Designing an antibody against a polymerase nucleotidyl transferase domain

The site on this polymerase nucleotidyl transferase domain-containing protein, from Bacteria candidate phyla, poses a problem of mixed chemistry. Its helices expose tryptophan, leucine and isoleucine among acidic, basic and amide side chains, so a binder has to cover greasy surfaces while accommodating the polar groups beside them.

Target sequence: MLIKAERKKLNKREINRIVTLFKDKLKQEKIPFQKVILFGSYAASAAHIDSDIDVAVILPQDVSRDVRQKVNDIAWWAKQINVKLEPHILGSNDFENDFISLPAEIKKYGIVA

Starting antibody Fv: VH: QVQLVQSGAEVKKPGSSVKVSCKASGGSFRLNPISWVRQAPGQGLEWMGWILPGLGTTNYAQKFQGRVIITADESSNTAYMELNSLKSEDTAVYYCAKPPEKPSARSDPDSESNKDIWGQGTMVTVSS VL: DIVLTQTPLSLPVSLGDQASISCRSSQSVVDSDGYTLFHWYLQKPGQSPKLLIYKVSNRYSGVPDRFSGSGSGTDFTLKISRVEAEDLGVYFCSQVSEGFRVTFGAGTKLELK

Modelled complex:
Amino acid sequence: MLIKAERKKLNKREINRIVTLFKDKLKQEKIPFQKVILFGSYAASAAHIDSDIDVAVILPQDVSRDVRQKVNDIAWWAKQINVKLEPHILGSNDFENDFISLPAEIKKYGIVA
Amino acid sequence: QVQLVQSGAEVKKPGSSVKVSCKASGGSFRLNPISWVRQAPGQGLEWMGWILPGLGTTNYAQKFQGRVIITADESSNTAYMELNSLKSEDTAVYYCAKPPEKPSARSDPDSESNKDIWGQGTMVTVSS
Amino acid sequence: DIVLTQTPLSLPVSLGDQASISCRSSQSVVDSDGYTLFHWYLQKPGQSPKLLIYKVSNRYSGVPDRFSGSGSGTDFTLKISRVEAEDLGVYFCSQVSEGFRVTFGAGTKLELK
């Protein structure tokens, strides 16, 4: 029975360990994030067994060329940490735009990690 | 820079166990997956499994499932590979490695995540 | 797990020859996120393997321009345009699949005639 991958909802402690390691990975790679924000079903206490761990990574609008080249690697690092971890990259100007639905949801329901 | 230094050669009898250490130098141990790869004399490379030290998460090759235990100790920056129920065909050089992680084609060669780092290898000889 | 079939297993050459090594995977090595983590290593006698080519076609730091990698899907090739003495040794193809599961080809020994 338990030789299969475990199919269960992650608890808050497990989520925090995953997101903390992810933030530390971003720091190691010198990604100048302003915030990392948990959102989606885990933030709304509506997660189920198959839910992604959705995190927004807020970057300064004017990041360096070196940082822009690394942005594509963020998703790969996230999956290395946990297969359910789903990063969403937002520039600070786009995050502050209340007329874009995803930033508005994040600001309303997200939990700064 | 991350460097991987392994424990010394061992001679073991069949049926016993071996535990090989892999000490990382550098500040990124908890963030870097560590793989274990072995090579029998004159043979190819065989992946055994890996660990993400910061979470303790492991994944093992099917061939070694049930015989291998990979662990990490963050306080000493050391990963361990233990292989149980040794047989003569387990005679091999055992490597720990940190493969390059960055998927970007035009990556900074000085980035720690882009480094390909292998330990020096540990010869384990299993003989009666 | 993905099986990598490497051909030839032995490749006798004269210095200055072009060399070509093939590696075929049992299934596509493009992961669900579109990454192709397919690599080539060189192992010289008494040494650990050294990365030559990562992600199909990218030369690792310090690898000379005479090495090139290509391929897609299930078929991959390493070429050496002009073999030099320091190129002798055993070449391995490698792939990294979902869950960071790794497999290697059996190796190709590049040796002098």
């Amino acid at each position: 029975m338990l030789i299969k991958a475990e199919r269960k909802k992650l608890n808050k402690r497990e989520i925090n360990r995953i997101v903390t390691l992810f933030k530390d990975k971003l720091k190691q790679e010198k990604i100048p994030f302003q915030k990392v924000i948990l959102f989606g079903s885990y933030a709304a206490s509506a997660a189920h067994i198959d839910s992604d761990i959705d995190v927004a990574v807020i970057l300064p609008q004017d990041v360096s060329r070196d940082v822009r080249q690394k942005v594509n690697d963020i998703a790969w690092w996230a999956k290395q940490i946990n297969v359910k971890l789903e990063p969403h990259i937002l520039g600070s100007n786009d995050f502050e735009n209340d007329f874009i639905s995803l930033p508005a949801e994040i600001k309303k329901y997200g939990i700064v990690a | 820079q991350v460097q991987l230094v392994q424990s010394g050669a061992e001679v073991k009898k069949p049926g016993s166990s071996v535990k090989v250490s892999c000490k990382a130098s550098g500040g990124s141990f908890r963030l870097n997956p560590i793989s274990w790869v072995r090579q029998a004399p004159g043979q190819g490379l065989e992946w055994m499994g890996w660990i993400l030290p910061g979470l303790g998460t492991t994944n093992y090759a099917q061939k070694f499932q049930g015989r291998v235990i990979i662990t990490a100790d963050e306080s000493s920056n050391t990963a361990y590979m233990e292989l149980n129920s040794l047989k003569s065909e387990d005679t091999a050089v055992y490597y720990c490695a940190k493969p390059p992680e960055k998927p970007s084609a035009r990556s900074d060669p000085d980035s720690e995540s882009n480094k390909d780092i292998w330990g020096q290898g540990t010869m384990v000889t299993v003989s009666s | 797990d993905i099986v990598l079939t490497q051909t030839p297993l032995s490749l006798p050459v004269s210095l200055g020859d072009q060399a070509s090594i093939s590696c075929r995977s049992s299934q596509s090595v493009v992961d669900s996120d579109g990454y192709t983590l397919f690599h080539w290593y060189l192992q010289k006698p008494g040494q650990s393997p050294k990365l030559l080519i990562y992600k199909v076609s990218n030369r690792y730091s310090g690898v000379p321009d005479r090495f090139s990698g290509s391929g897609s899907g299930t078929d991959f090739t390493l070429k050496i345009s002009r073999v030099e003495a320091e190129d002798l040794g055993v070449y391995f193809c490698s792939q990294v699949s979902e869950g960071f599961r790794v497999t290697f080809g059996a190796g190709t020994k590049l040796e002098l005639k």

Structures and outcomes alike are computed predictions, and real binding may differ. Numbering runs sequentially along each chain. Antibody residues are marked heavy or light, and all others belong to the target. Each variant is compared with the parent sequence, the best design so far, which stays unchanged unless a variant scores above it.

Problem: What does heavy S104R do in CDR-H3?

Solution: It is expected to hurt badly. The serine's backbone hydrogen-bonds to target D73, but with arginine the model cannot place the antibody reliably. Although the charge suits aspartate, the long side chain may not fit.

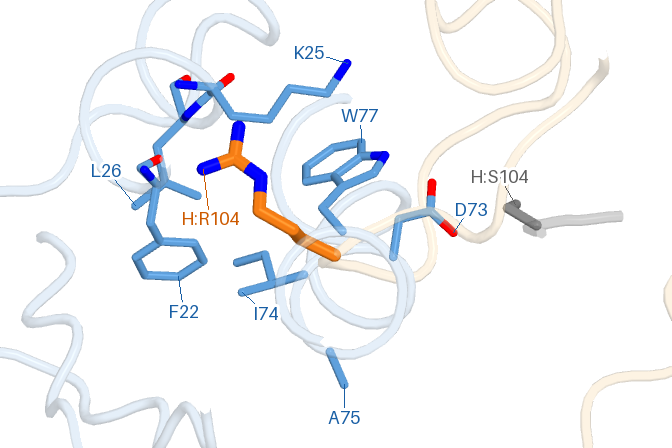
Heavy S104R on the parent's pose near target D73 and W77, with old side chains gray, new ones orange and target residues blue. Only one of the repeated predictions is pictured each time, with dashes for its possible hydrogen bonds; only those that persist from model to model count as bonds in the text.

Problem: How do heavy S28E in CDR-H1 and heavy R106K in CDR-H3 fare?

Solution: The pair scores above the parent sequence and is carried forward. Before and after, these positions only graze target Q28 and Q69, respectively. Heavy R30 gains packing against D24, while heavy E112 loses its hydrogen bond to Q28. These shifts do not clearly explain the gain.

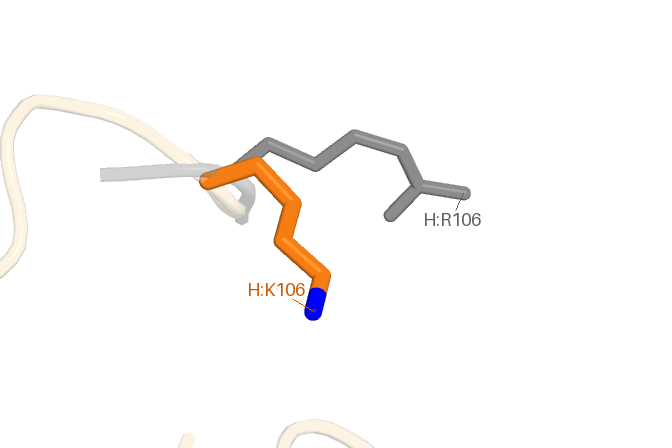
Heavy R106K, with no target residue close enough to draw.

Problem: What follows from heavy E101Q and K102N in CDR-H3?

Solution: Together they are expected to help, and both join the parent sequence. The glutamate's salt bridge to target K25 and packing on W76 and Q80 disappear, as does the lysine's packing on D73 and W77. Both new residues hydrogen-bond to W77, the glutamine through backbone. Neutral amides may suit this aromatic surface better than charges, though neither edit is tested alone.

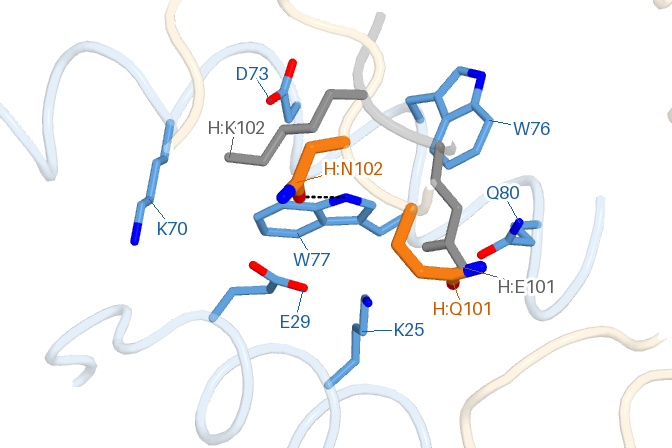
Heavy E101Q and K102N near target K25, D73, W76 and W77.

Problem: What about heavy L52E in CDR-H2 with heavy S107V in CDR-H3?

Solution: This variant scores far below the parent sequence. The leucine packs against target L21 and I81 and the serine hydrogen-bonds to D73, whereas the variant has no dependable pose. Charge on a greasy patch or the missing hydroxyl could be responsible.

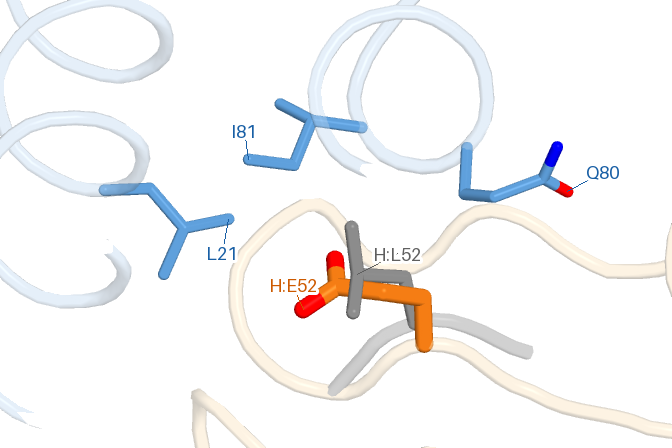
Heavy L52E near target L21, Q80 and I81.

Problem: What happens with heavy R30K and K106R, which swap one base for another?

Solution: The score is essentially unchanged. Lysine at heavy 30 keeps the packing on target L21 and D24 and the salt bridge to D24, suggesting that either positive side chain serves. Arginine at heavy 106 gives up the lysine's contact with Q69, and a hydrogen bond to D73 passes from heavy S107 to heavy S104.

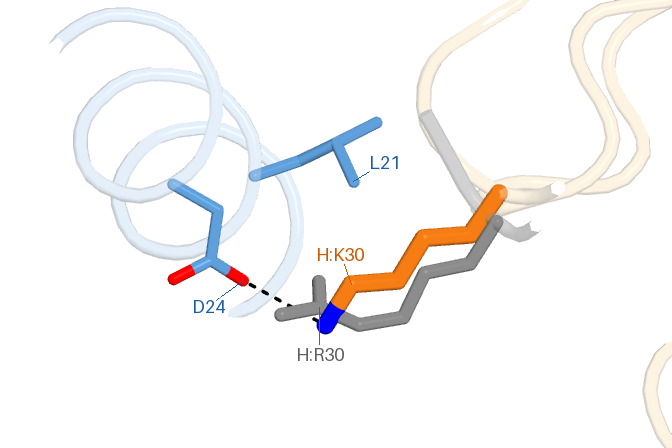
Heavy R30K beside target L21 and D24.

Problem: How does heavy L52I fare alone?

Solution: A large drop is predicted. Leucine rests against target L21 and I81, while isoleucine only brushes L21 and Q80. Since both are hydrophobic and equal in size, shape probably matters: isoleucine branches closer to the backbone.

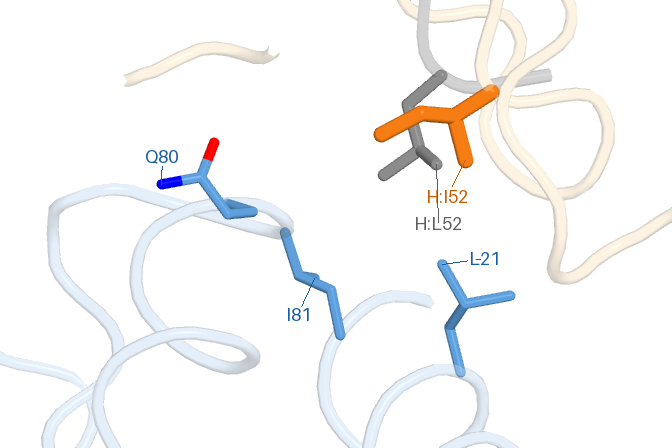
Heavy L52I near target L21, Q80 and I81.

Problem: What do heavy E28T and L55D do in CDR-H1 and CDR-H2?

Solution: They are expected to hurt considerably. Heavy 28 remains marginal to target Q28. At heavy 55, leucine covers R17, I18, L21 and I81, but aspartate keeps only R17 and L21. CDR-H3 also loses contacts with Q69 and D73. A carboxylate on the hydrophobic patch is a plausible cause, though it is not isolated.

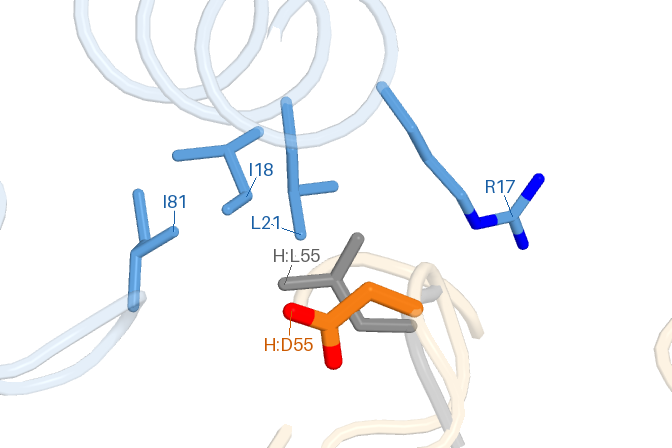
Heavy L55D among target R17, I18, L21 and I81.

Problem: What comes of heavy G54D in CDR-H2 with light F100N in CDR-L3?

Solution: The variant falls far below the parent sequence. The glycine makes a backbone hydrogen bond to target R17 and the phenylalanine lies against W76 and Q80, but the variant's placement is uncertain. Aspartate may strain the loop, or asparagine may be a poor substitute for the ring.

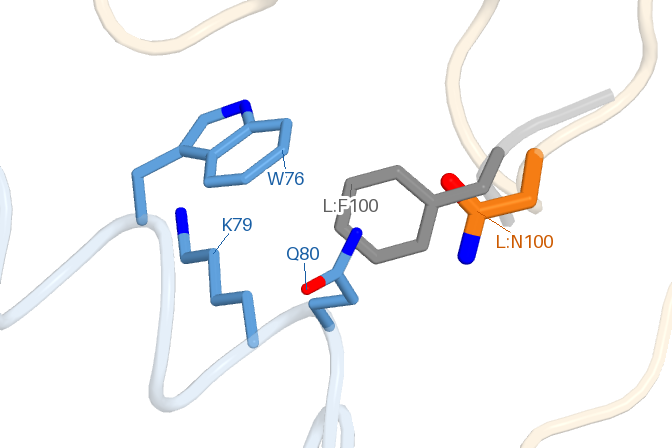
Light F100N on the parent's pose, near target W76, K79 and Q80.

Problem: What if heavy L52I is paired with light F100D?

Solution: The pair is expected to hurt severely. No reliable pose replaces the parent's packing on target L21, I81, W76 and Q80. Heavy L52I is already costly alone, so this says little about the aspartate.

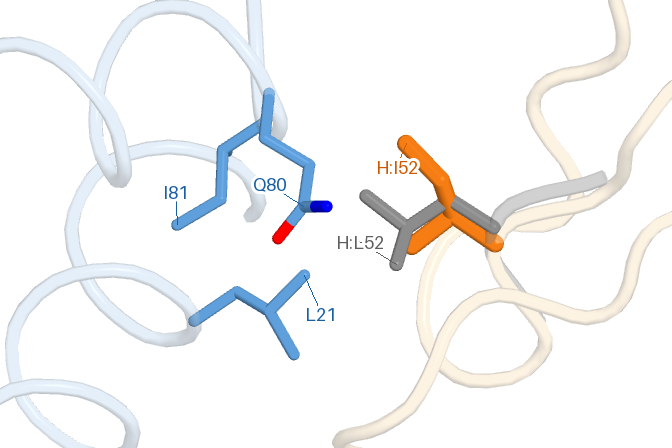
Heavy L52I on the parent's pose, near target L21, Q80 and I81.

Problem: How do heavy S113G in CDR-H3 and light L37I in CDR-L1 compare?

Solution: They score about level with the parent sequence. Glycine drops the serine's hydrogen bond to target E29, while isoleucine still packs on W76. Hydrogen bonds around D73 rearrange, and heavy Q101 gains one to Q80, which may offset the loss.

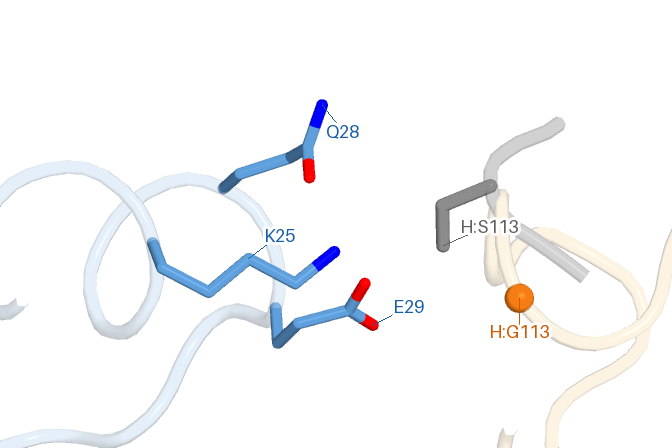
Heavy S113G near target K25, Q28 and E29.

Problem: What is the effect of heavy L52P with light S32K in CDR-L1?

Solution: The score falls steeply. Proline loses the leucine's packing and only skims target Q80 and I81. CDR-H2 shifts, pulling heavy L55 off L21 and I81 and breaking heavy G54's bond to R17. The new lysine loses the serine's hydrogen bond to K79, and may repel that residue. Either edit could contribute.

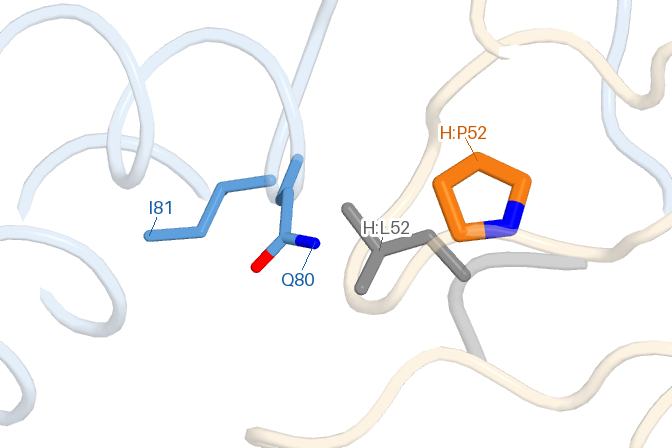
Heavy L52P near target Q80 and I81, with the old binder laid onto the new pose.

Problem: And heavy G54D with heavy P103W in CDR-H3?

Solution: This combination scores well below the parent sequence, a large loss. The glycine bonds to target R17 and the proline nestles against D73 and W76, but the variant has no trustworthy pose. Both residues shape their loops, so either larger replacement might distort the fit.

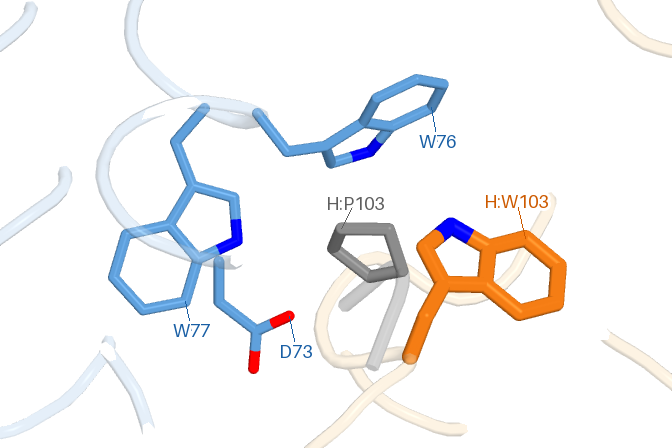
Heavy P103W near target D73, W76 and W77.

Problem: What does heavy D108Y do in CDR-H3?

Solution: It is expected to help, and enters the parent sequence. Neither residue touches the target consistently, although a hydrogen bond to target D73 moves from heavy S107 to heavy S104. That shift also occurs in variants with unchanged scores, so the contacts leave the gain unexplained.

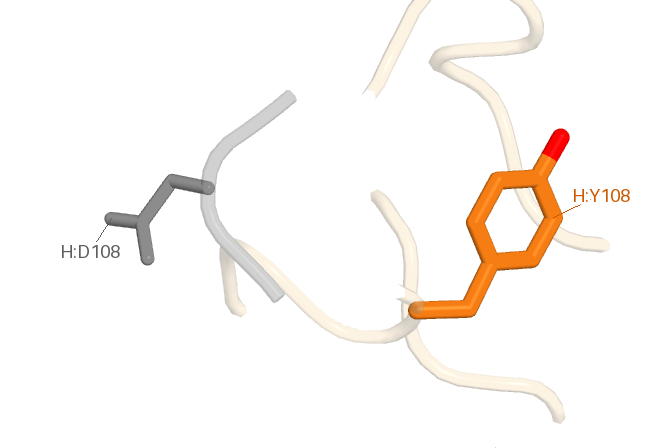
Heavy D108Y, with the old binder laid onto the new pose and no target residue close enough to draw.

Problem: What happens with heavy N102K and light L37V?

Solution: The variant scores far below the parent sequence. The asparagine, which in this parent hydrogen-bonds to target E29, becomes a lysine that hardly reaches D73. Valine loses the leucine's packing on W76. Light S32 and Y35 lose hydrogen bonds to K79 and D73, and new contacts from heavy Y108 and P109 apparently do not compensate.

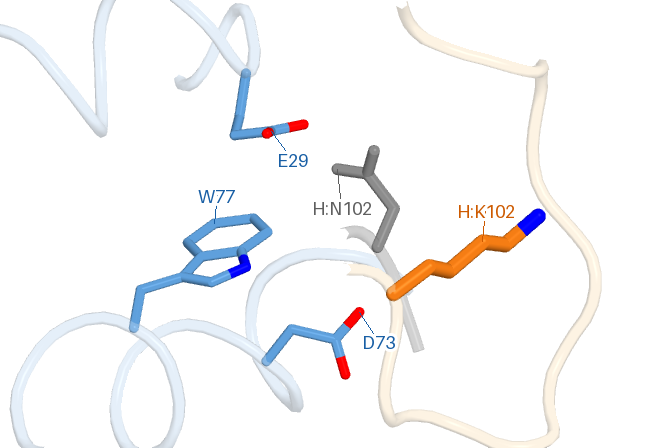
Heavy N102K near target E29, D73 and W77.

Problem: How do heavy L55T and S113H fare together?

Solution: Little change is expected. Threonine only grazes the leucine's partners, target R17, I18, L21 and I81, and heavy G54 loses its bond to R17. Histidine keeps the hydrogen bond to E29 and adds packing on Q28 and E29. The effects may cancel, or heavy 55 may tolerate a small neutral residue.

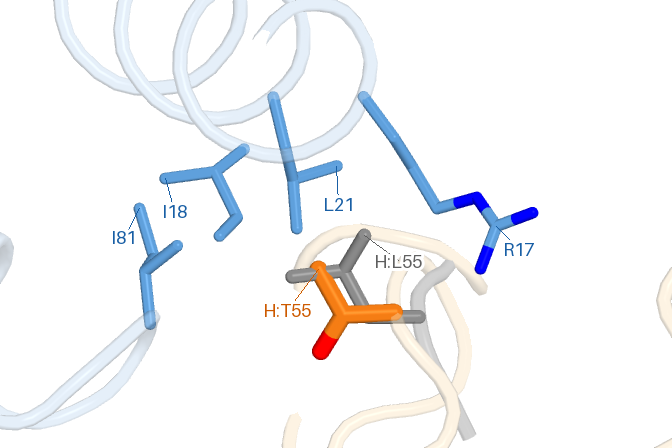
Heavy L55T near target R17, I18, L21 and I81.

Problem: What do heavy R30S and N32Q do in CDR-H1?

Solution: They are expected to hurt greatly. The arginine forms a salt bridge with target D24, while the asparagine only brushes K25 and Q28. The variant cannot be placed with confidence. Losing the charge pair is the likelier cause, but the longer glutamine may contribute.

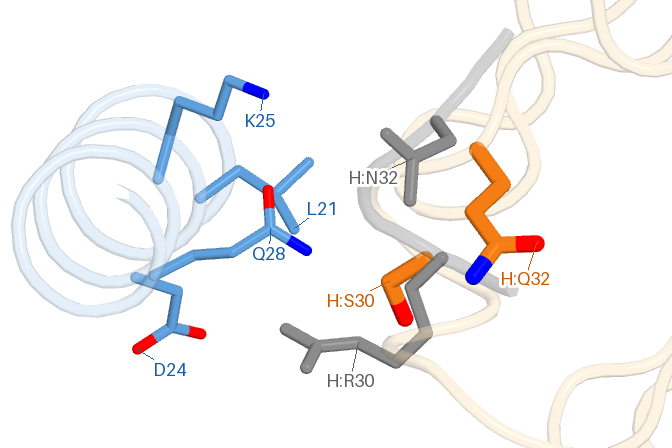
Heavy R30S and N32Q near target L21, D24, K25 and Q28.

Problem: What does light L37V do alone?

Solution: It scores below the parent sequence. The shorter valine scarcely reaches target W76, and light Y35 loses a hydrogen bond to D73. Since isoleucine keeps the packing, reach probably matters here. The drop is smaller than with heavy N102K included, suggesting that the lysine adds its own cost.

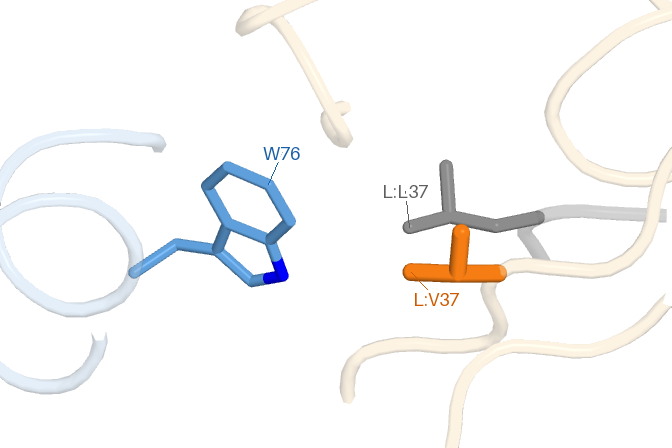
Light L37V beside target W76.

The best design carries heavy S28E, E101Q, K102N, R106K and D108Y. It scores far above the start, with a confidently predicted interface.

Final sequence: VH: QVQLVQSGAEVKKPGSSVKVSCKASGGEFRLNPISWVRQAPGQGLEWMGWILPGLGTTNYAQKFQGRVIITADESSNTAYMELNSLKSEDTAVYYCAKPPQNPSAKSYPDSESNKDIWGQGTMVTVSS VL: DIVLTQTPLSLPVSLGDQASISCRSSQSVVDSDGYTLFHWYLQKPGQSPKLLIYKVSNRYSGVPDRFSGSGSGTDFTLKISRVEAEDLGVYFCSQVSEGFRVTFGAGTKLELK

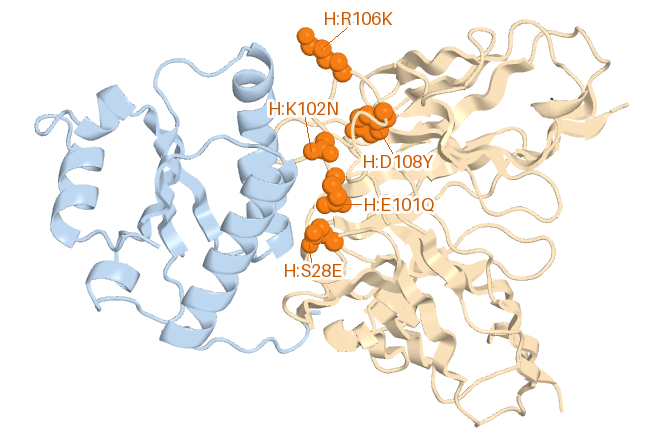
The final complex, with the target pale blue, the binder pale orange and side chains that differ from the start as orange spheres.

The predictions favor well-fitted hydrophobic cover on two patches. Target L21 and I81 take leucine at heavy 52, supported by heavy L55. Target W76 takes heavy P103, light Y35, light F100 and a leucine or isoleucine at light 37. Around these patches, the favored partners are arginine or lysine at heavy 30 for D24, neutral amides at heavy 101 and 102 near W77, Q80 and E29, a small serine at heavy 104 for D73, and light S32 and D33 for K79. Tyrosine is preferred to aspartate at heavy 108, while heavy 113 appears tolerant.

The clearest edits to avoid are isoleucine at heavy 52, arginine at heavy 104 and valine at light 37. Evidence from paired edits also argues, less firmly, against acids in CDR-H2, lysine at heavy 102, and giving up the charge at heavy 30 or the ring at light 100.